Tuning a minibinder against a Paenibacillus sigma subunit

The target was an RNA polymerase sigma subunit from Paenibacillus, or possibly one domain of it. Sigma subunits direct bacterial RNA polymerase to promoters.

The target sequence: MPNHIEQIVQEIQQGDIEQFRTVIQQFQRQIYVYCKCLLNDKDQAEDAVQEIFIKSYQDMNSYSPTVSFQAWLYKIAYNHCLNLNKKKARDRKFFHTLKELYRPSLQHQIDSPSELQYLLNPLTMEEKHILLLRAVEEYTYDEIAEVMDLKSATIRKKYERLRKKLKNEHHAQEGGYIHESAFHKSRG

The starting binder, a helical miniprotein of 86 residues: SPFELIRRFRRFFSEDDEDLEEELRELIEELEEDEDLSDEEKVERLLDAALELYREKRAEGKKPSPKLEKFLIFLIYVEERYFPPQ

Predicted starting complex, target first:
Amino acid sequence: MPNHIEQIVQEIQQGDIEQFRTVIQQFQRQIYVYCKCLLNDKDQAEDAVQEIFIKSYQDMNSYSPTVSFQAWLYKIAYNHCLNLNKKKARDRKFFHTLKELYRPSLQHQIDSPSELQYLLNPLTMEEKHILLLRAVEEYTYDEIAEVMDLKSATIRKKYERLRKKLKNEHHAQEGGYIHESAFHKSRG
Amino acid sequence: SPFELIRRFRRFFSEDDEDLEEELRELIEELEEDEDLSDEEKVERLLDAALELYREKRAEGKKPSPKLEKFLIFLIYVEERYFPPQ
Repeated sequence: MPNHIEQIVQEIQQGDIEQFRTVIQQFQRQIYVYCKCLLNDKDQAEDAVQEIFIKSYQDMNSYSPTVSFQAWLYKIAYNHCLNLNKKKARDRKFFHTLKELYRPSLQHQIDSPSELQYLLNPLTMEEKHILLLRAVEEYTYDEIAEVMDLKSATIRKKYERLRKKLKNEHHAQEGGYIHESAFHKSRG
Repeated sequence: SPFELIRRFRRFFSEDDEDLEEELRELIEELEEDEDLSDEEKVERLLDAALELYREKRAEGKKPSPKLEKFLIFLIYVEERYFPPQ
């Protein structure tokens, strides 16, 4: 039964917790890549993936298919990473002082999808979310608006500002730009 | 990696808001003392026991505890991440 995730989710909602294995099998890699892009920290991303799946199971009875289970899961992943970033921001005042005294090499922290990290680092969490949903997962503005609980016109404006921001970063970084083939991934 | 698996178990048990059911806590203690079983075999036994308890509570019309649900999803994730089925 390839790609019948909505049927599997219904079976889980009816009490078949073991079917959640299929959810993990199908989504763990994409959720890791998503978290790595948002958090830019391998260990934090690994921890986030586990917590996102736990949260998605706990909230699964509230899921109803408006866009897709995948989109709903990305919403949970976004909210989790946003909360981690808020906690990291509160801790950042202390760690900012420590980072000025201790600077690890950025080159040792850059992994796949490393081609995008230099362009993604200046983006806000919201901008990364919109970029990944629009450019990588190829959701429409209406679908992103539903996922993010915003108006479609608002998503369109935010995405256009994001594209301009990426063009400016491309000029500043000299020769680094987002290759469209890097964004064409099969929707799993 | 064995290091990542150990780290995940330590984190789960140290960041606990609630207690696991006594049957599972006792099994965890027993398995910690077992030097013959592999990590995979220990995870499989924990998962089997947790699933049995979950099914029993559901069959009785009771709501499984939030910690049991977390433990089940944790064990399934660990199995898929470190011991994927073929």

The site was a mostly helical face of the target, where I17, F20, I24, F53, I54 and Y57 formed a hydrophobic patch among polar and charged residues such as E18, R21, E46 and Q50. The binder met it mainly with its third and fourth helices. All the structures and binding effects here were computed, and none was measured. A script chose the mutations, and each trial was compared with the best design so far, called the template.

The first trial was K70->Q/I73->A, both in the binder's fourth helix. K70 had rested against the target's I54 and Q58, and I73 against its I17, F20, I54 and Y57. For binding, the pair was predicted to be highly detrimental. Q70 kept only Q58, A73 reached only F20 and Y57, and the binder's I76 traded the target's I24 for I17 and F20. Alanine probably left a hollow over the hydrophobic patch, though the two mutations were not separated.

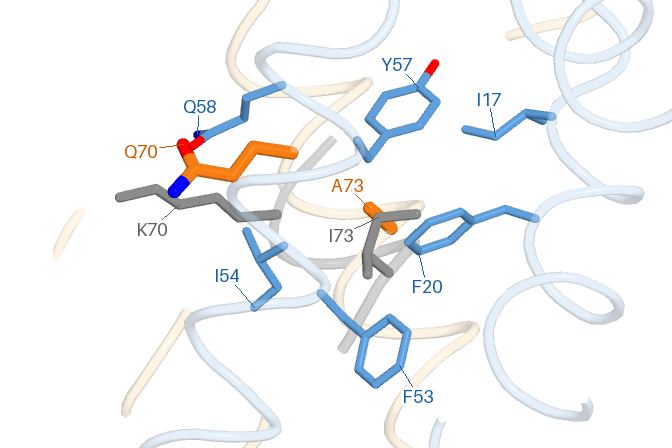
I73->A and K70->Q near the target's I17, F20, I54, Y57 and Q58, with old side chains in gray, new ones in orange and target residues in blue. Dashes in these pictures mark polar contacts in a single prediction; the text goes by what most predictions agree on, which may be fewer bonds.

Trial 2 combined R11->K/Y54->W/R55->K/I73->M. R11 had no lasting target contact. In the third helix, Y54 touched the target's I17 and R55 formed a salt bridge with its E18, while I73 sat on the patch. The prediction was that this variant may well bind far less tightly than the template. K11 stayed clear, W54 and K55 preserved their contacts, and M73 lost the target's I54. Flexible methionine may fit less snugly than branched isoleucine, but the bulkier tryptophan could also have contributed.

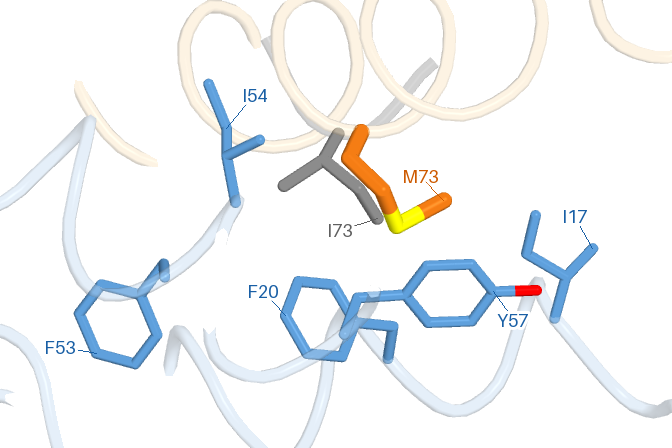
I73->M with the target's I17, F20, F53, I54 and Y57.

Trial 3, R55->G/R81->Q, changed the arginines paired with the target's E18 and E46, respectively. Introduced into the binder, these mutations gave a severely compromised predicted affinity. The variant could not be placed on the target with confidence, leaving no contacts to inspect. Neither replacement can form a salt bridge, and glycine tends to destabilize helices, so both effects were plausible causes.

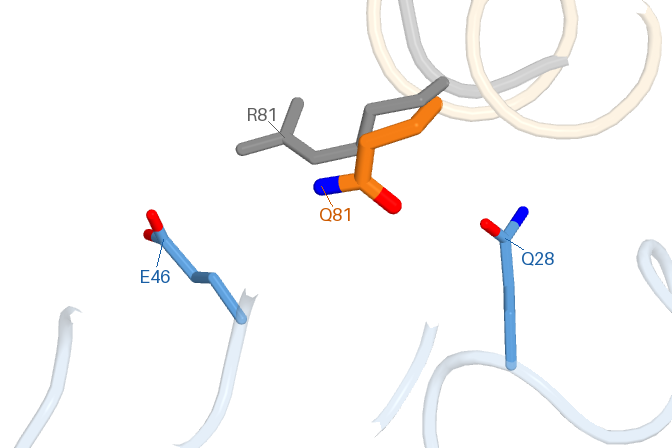
R81->Q beside the target's Q28 and E46.

In trial 4, L72->M/I73->V altered neighbors on the patch, where L72 had touched the target's I17 and I73 its I17, F20, I54 and Y57. The variant performed worse than the template in the predictions. Both new residues kept the same partners, so the contacts did not explain the drop. Valine, one carbon smaller than isoleucine, may have filled the space less completely.

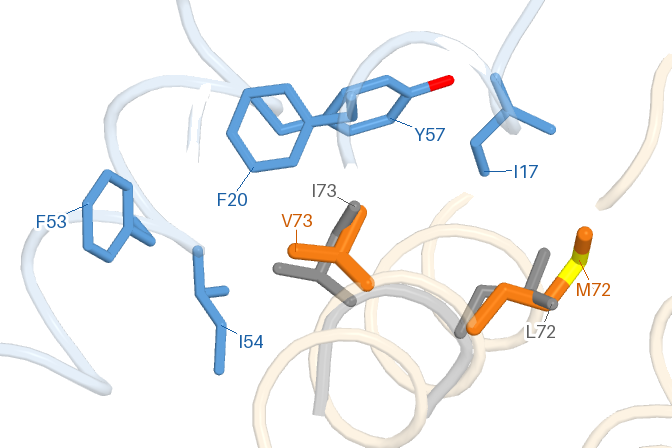
I73->V and L72->M against the target's I17, F20, I54 and Y57.

Trial 5 was R8->S/L51->T/E80->R. R8, in the first helix, had a salt bridge to the target's D47, and L51, in the third, leaned on its E18. E80 lay against the target's R21, I24 and Q25, with a salt bridge to R21 and a hydrogen bond to Q25. The set was computed to be detrimental to binding. T51 still met E18, but S8 lost D47, and R80, while keeping the Q25 bond, brought a positive charge close to R21. That repulsion was a likely contributor.

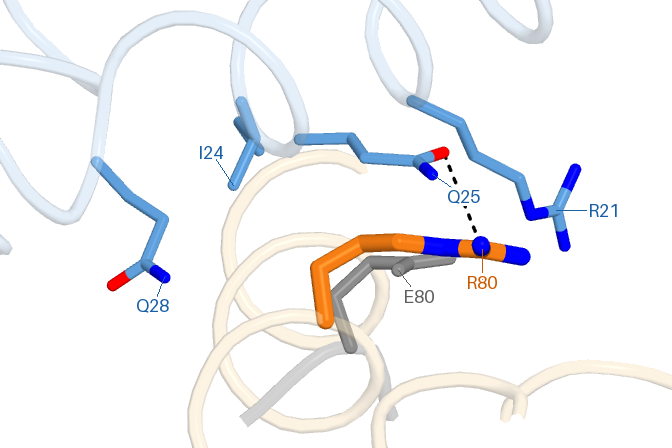
E80->R among the target's R21, I24, Q25 and Q28.

Trial 6 introduced R7->K/R8->F/E80->S/R81->N. R7 had no regular partner, while R8, E80 and R81 paired with the target's D47, R21 and E46, respectively. By the modelling, this variant may well bind much more weakly than the template. No reliable binding arrangement emerged. Giving up so much charge pairing at once may have been too costly, though no single mutation could be blamed.

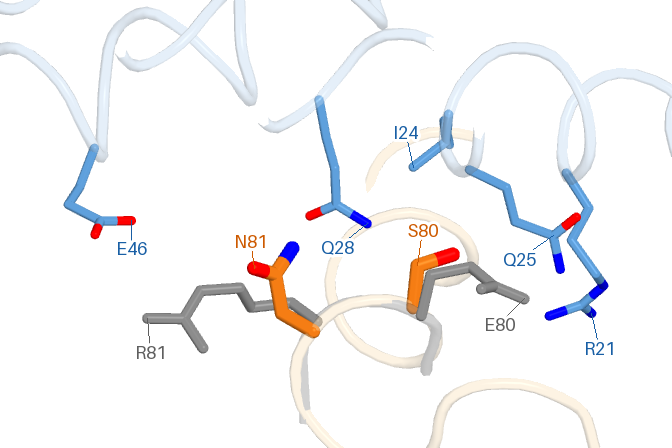
E80->S and R81->N near the target's R21, Q25 and E46, with the variant laid onto the earlier design's pose.

Trial 7 was K70->Q/L72->I/I76->L, all in the fourth helix. K70 had contacted the target's I54 and Q58, L72 its I17, and I76 its R21 and I24. Together the mutations gave an improved predicted affinity, and this design became the template. Q70 and I72 retained their partners, L76 held R21 but not I24, and the binder's E69 gained a hydrogen bond to the target's Y57. Exchanging leucine and isoleucine preserves size while moving the branch point, which may have let the helix settle better. K70->Q had also been in trial 1, so suspicion there now fell more heavily on I73->A.

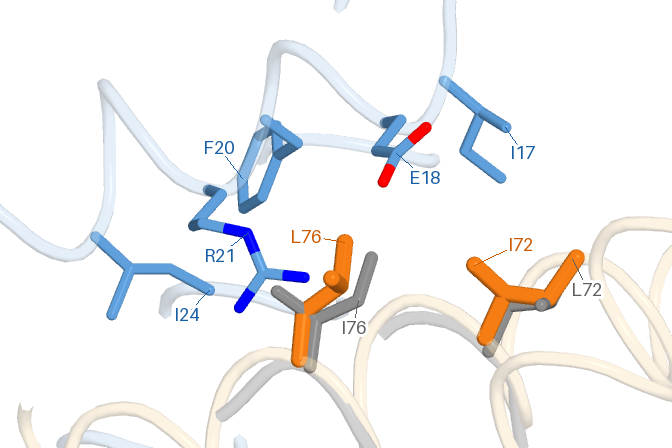
I76->L and L72->I by the target's I17, F20, R21 and I24.

Trial 8 made F74->Y/E80->Q. F74 had lain against the target's Q50, and E80 against its R21, I24 and Q25, including the salt bridge. Against the target, the variant was predicted to perform better than the template, and it took over that role. Y74 stayed on Q50. Q80 gave up the salt bridge and Q25, remained against R21 and I24, and made a hydrogen bond involving backbone with the target's Q28. The binder's Q70 lost touch with the target's Q58. The salt bridge was apparently dispensable, and either the neutral amide or tyrosine's hydroxyl may have suited this polar edge.

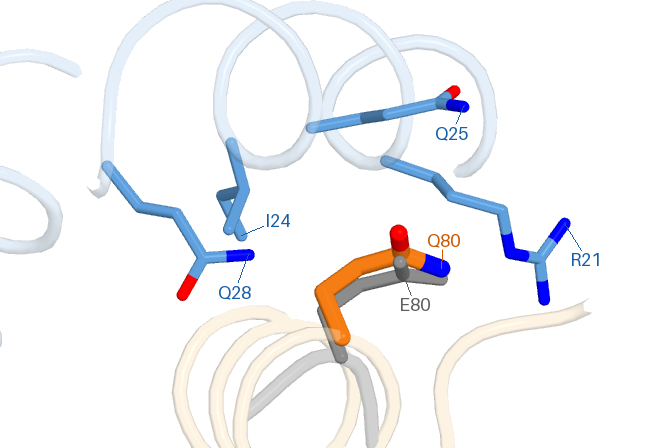
E80->Q with the target's R21, I24, Q25 and Q28.

Trial 9 was F12->L/L51->H/R58->T. F12 had no persistent target contact, and L51 touched the target's E18. The binder's R58, in the third helix, lay against the target's G15 and hydrogen bonded to the backbone of its Q14. For binding, the combination was predicted to be detrimental. L12 stayed clear and H51 added a hydrogen bond to E18, but T58 no longer held on to the target. Threonine was probably too short to span the gap.

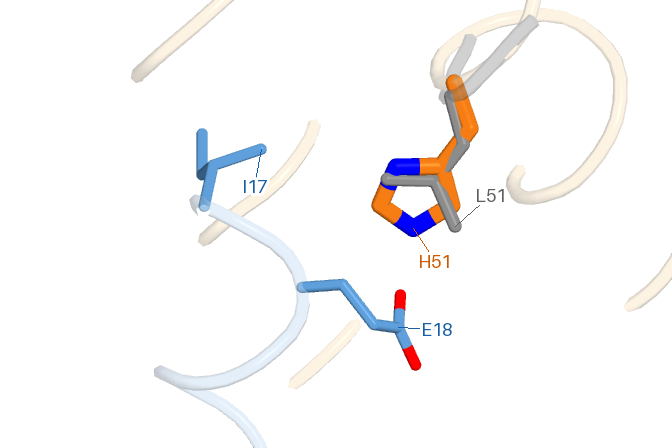
L51->H next to the target's I17 and E18.

In trial 10 the mutations were R8->E/E69->P/I72->D/L76->Y. R8 had paired with the target's D47, E69 touched its I17 and bonded to Y57, I72 covered I17, and L76 lay on F20 and R21. The calculations suggested far weaker binding than the template's. The position of the binder became uncertain. Likely hazards included a glutamate facing an aspartate, a proline in a helix and a charge on the hydrophobic patch.

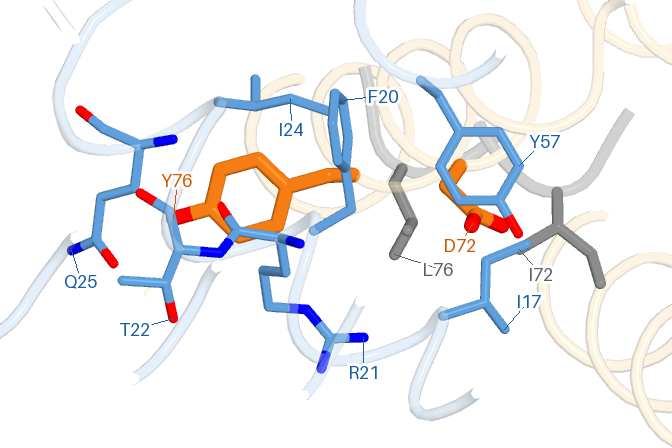
L76->Y and I72->D near the target's I17, F20 and R21, with the variant laid onto the earlier design's pose.

Trial 11, I73->F/Q80->S, changed the isoleucine over the target's I17, F20, I54 and Y57, and the glutamine by its R21, I24 and Q28. These mutations left the predicted affinity badly compromised. F73 kept F20 and I54 and gained F53, but lost I17 and Y57, while S80 lost R21. The binder's L76 also came away from the target's F20, and its Y77 from F53. The ring may have been too bulky to let its neighbors sit closely.

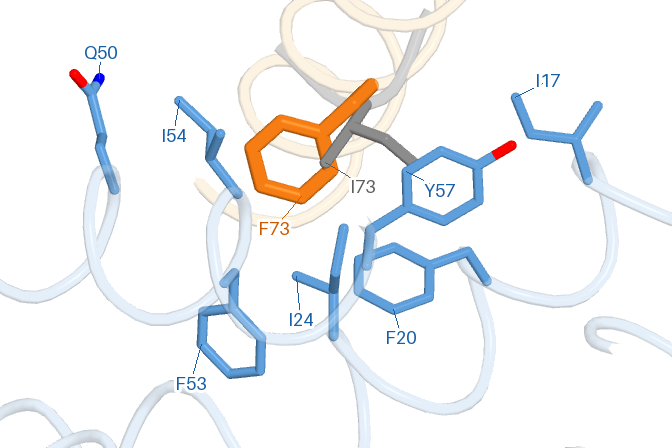
I73->F amid the target's I17, F20, F53, I54 and Y57.

Trial 12 was F9->Y/E21->S/L68->F/E69->Q. The binder's F9, loop residue E21 and L68 had no stable target contacts, while E69 touched the target's I17 and hydrogen bonded to its Y57. The variant outperformed the template in the predictions and replaced it. Q69 kept the same interactions, Y9 just grazed the target's Q50 and I54, and S21 and F68 stayed clear. The contacts offered little explanation, though a neutral amide may be easier than a charge to shelter beside the patch.

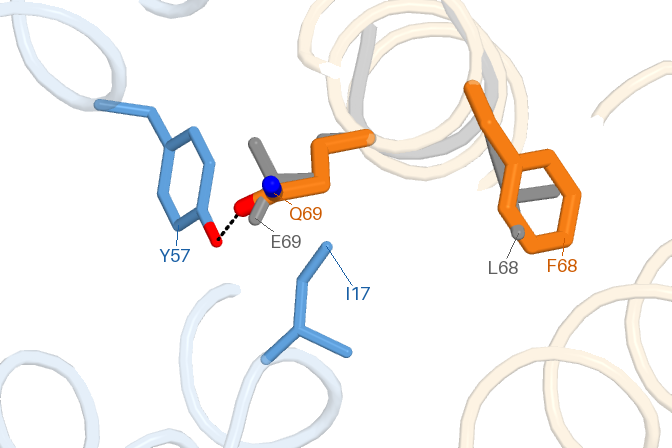
E69->Q and L68->F, shown with the target's I17 and Y57.

Trial 13 brought L47->Q/R58->Q/R81->T. L47, in the third helix, had only brushed the target's R21, while R58 engaged its Q14 and G15, and R81 paired with its E46. The set was computed to be detrimental to binding. The binder's Q47 hydrogen bonded to R21, its Q58 to the G15 backbone, and its T81 to the target's Q28, while Q80 lost its own bond to Q28. These new bonds apparently did not make up for the arginines' reach and charge.

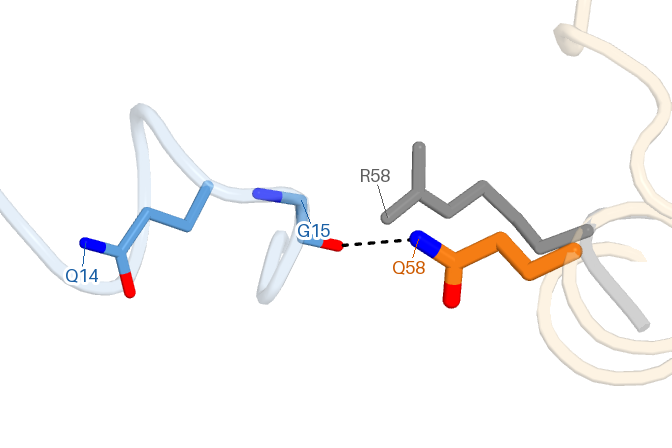
The binder's R58->Q beside the target's Q14 and G15.

Trial 14 was L51->E/R55->H/Q69->N. L51 had rested on the target's E18, R55 formed a salt bridge with it, and Q69 touched the target's I17 and bonded to Y57. The prediction was that this variant may well bind far less tightly than the template. E51 gained a salt bridge to the target's R21 but put a negative charge beside E18, to which H55 offered a hydrogen bond in place of a salt bridge. N69 kept its neighbors but lost the Y57 bond. Poorer charge matching and asparagine's shorter reach probably both mattered.

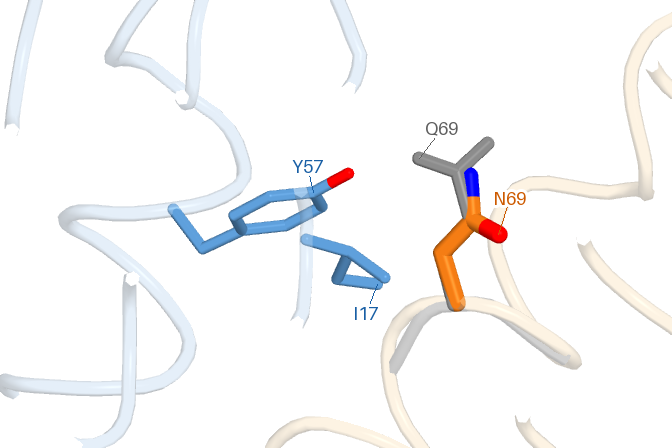
Q69->N by the target's I17 and Y57.

Trial 15 paired I72->M/L76->Y, where I72 had touched the target's I17, and L76 its F20 and R21. The predicted affinity was heavily compromised. M72 stayed on I17, but Y76 lost F20, and the binder's Y77 lost the target's F53. Farther off, R58 shifted its hydrogen bond from the target's Q14 to G15, and Q80 picked up Q25. A large ring at position 76 may have nudged the binder out of its seat.

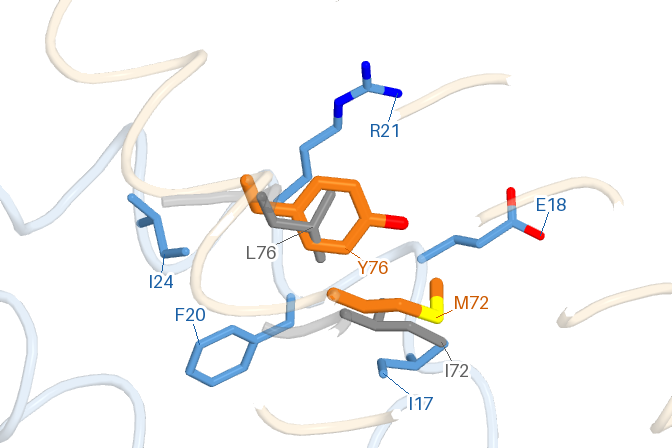
L76->Y and I72->M near the target's I17, F20 and R21.

Trial 16, D16->G/E44->R, changed a loop residue and one in the third helix, neither in regular contact with the target. The variant was predicted to perform on par with the template, which was retained. The new residues also stayed clear of the target, which probably explained the indifference.

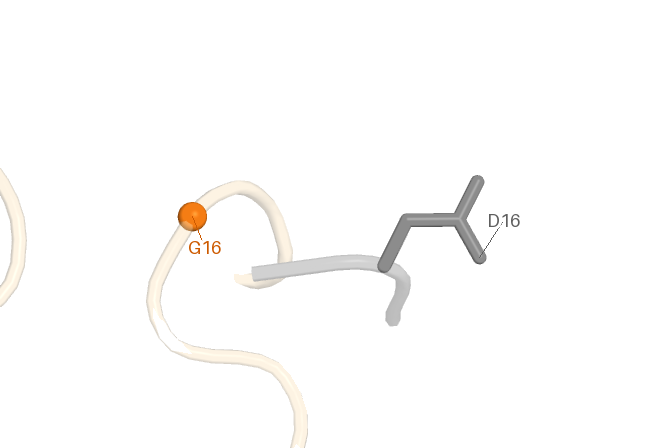
D16->G with the old binder laid onto the new pose and no target residue close enough to draw.

Trial 17 was R58->N/I72->V/E79->R. R58 had engaged the target's Q14 and G15, I72 its I17, and E79, in the fourth helix, formed a salt bridge with its R21. For binding, the set was predicted to be strongly detrimental. V72 kept I17, but N58 scarcely reached G15, and R79 set a like charge beside R21. The binder's Y54 lost a hydrogen bond to the G15 backbone, Q69 lost I17, and Q80 traded R21 for Q25. Repulsion and a shortened side chain at position 58 probably loosened the interface together.

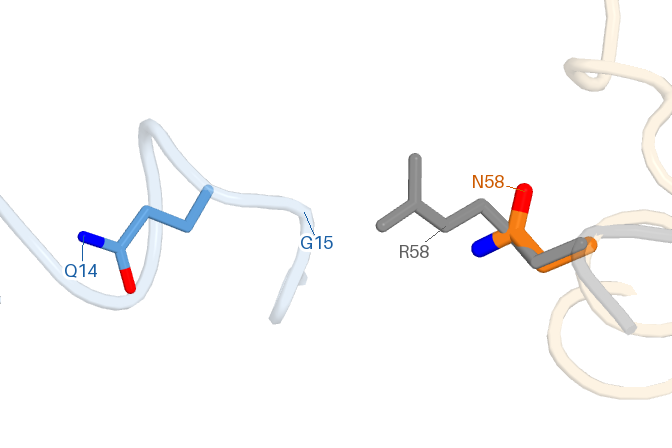
R58->N beside the target's Q14 and G15.

The best design was the one from trial 12, predicted to bind far better than the start, with a confidently modelled interface. It carried F9->Y/E21->S/L68->F/E69->Q/K70->Q/L72->I/F74->Y/I76->L/E80->Q, accumulated in trials 7, 8 and 12.

Its sequence: SPFELIRRYRRFFSEDDEDLSEELRELIEELEEDEDLSDEEKVERLLDAALELYREKRAEGKKPSPKFQQFIIYLLYVEQRYFPPQ

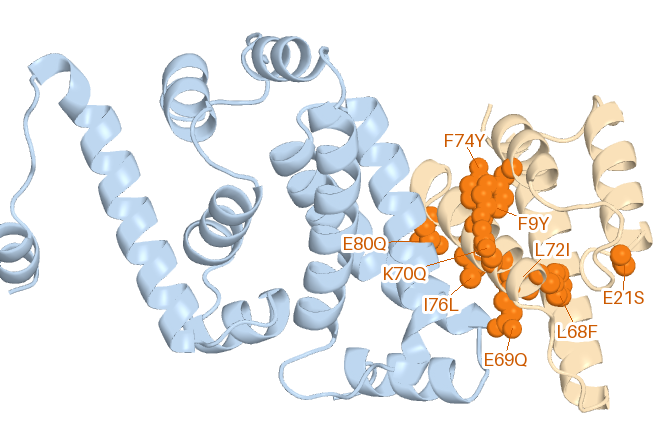
The final complex, with the target in pale blue, the binder in pale orange and side chains that differ from the start as orange spheres.

Since mutations always came in groups, the lessons for single positions are inferences. The predictions favored medium-sized, branched hydrophobic side chains over the target's patch: I72 on I17, I73 among I17, F20, I54 and Y57, and L76 on F20 and R21. Every variant that replaced I73 fared worse, whether with a smaller, more flexible or aromatic residue. Binder tyrosines flanked this core, with Y54 on the target's I17, Y74 on its Q50, and Y77 on its I24, Q50 and F53.

Around the rim, the predictions favored glutamines at binder positions 69, 70 and 80, the long R58 reaching the target's Q14 backbone, and complementary charges: R55 for the target's E18, E79 for its R21 and R81 for its E46. They argued against positive charge near the target's R21, negative charge near its E18, large rings at binder positions 73 and 76, and shorter replacements for the arginines at 55, 58 and 81.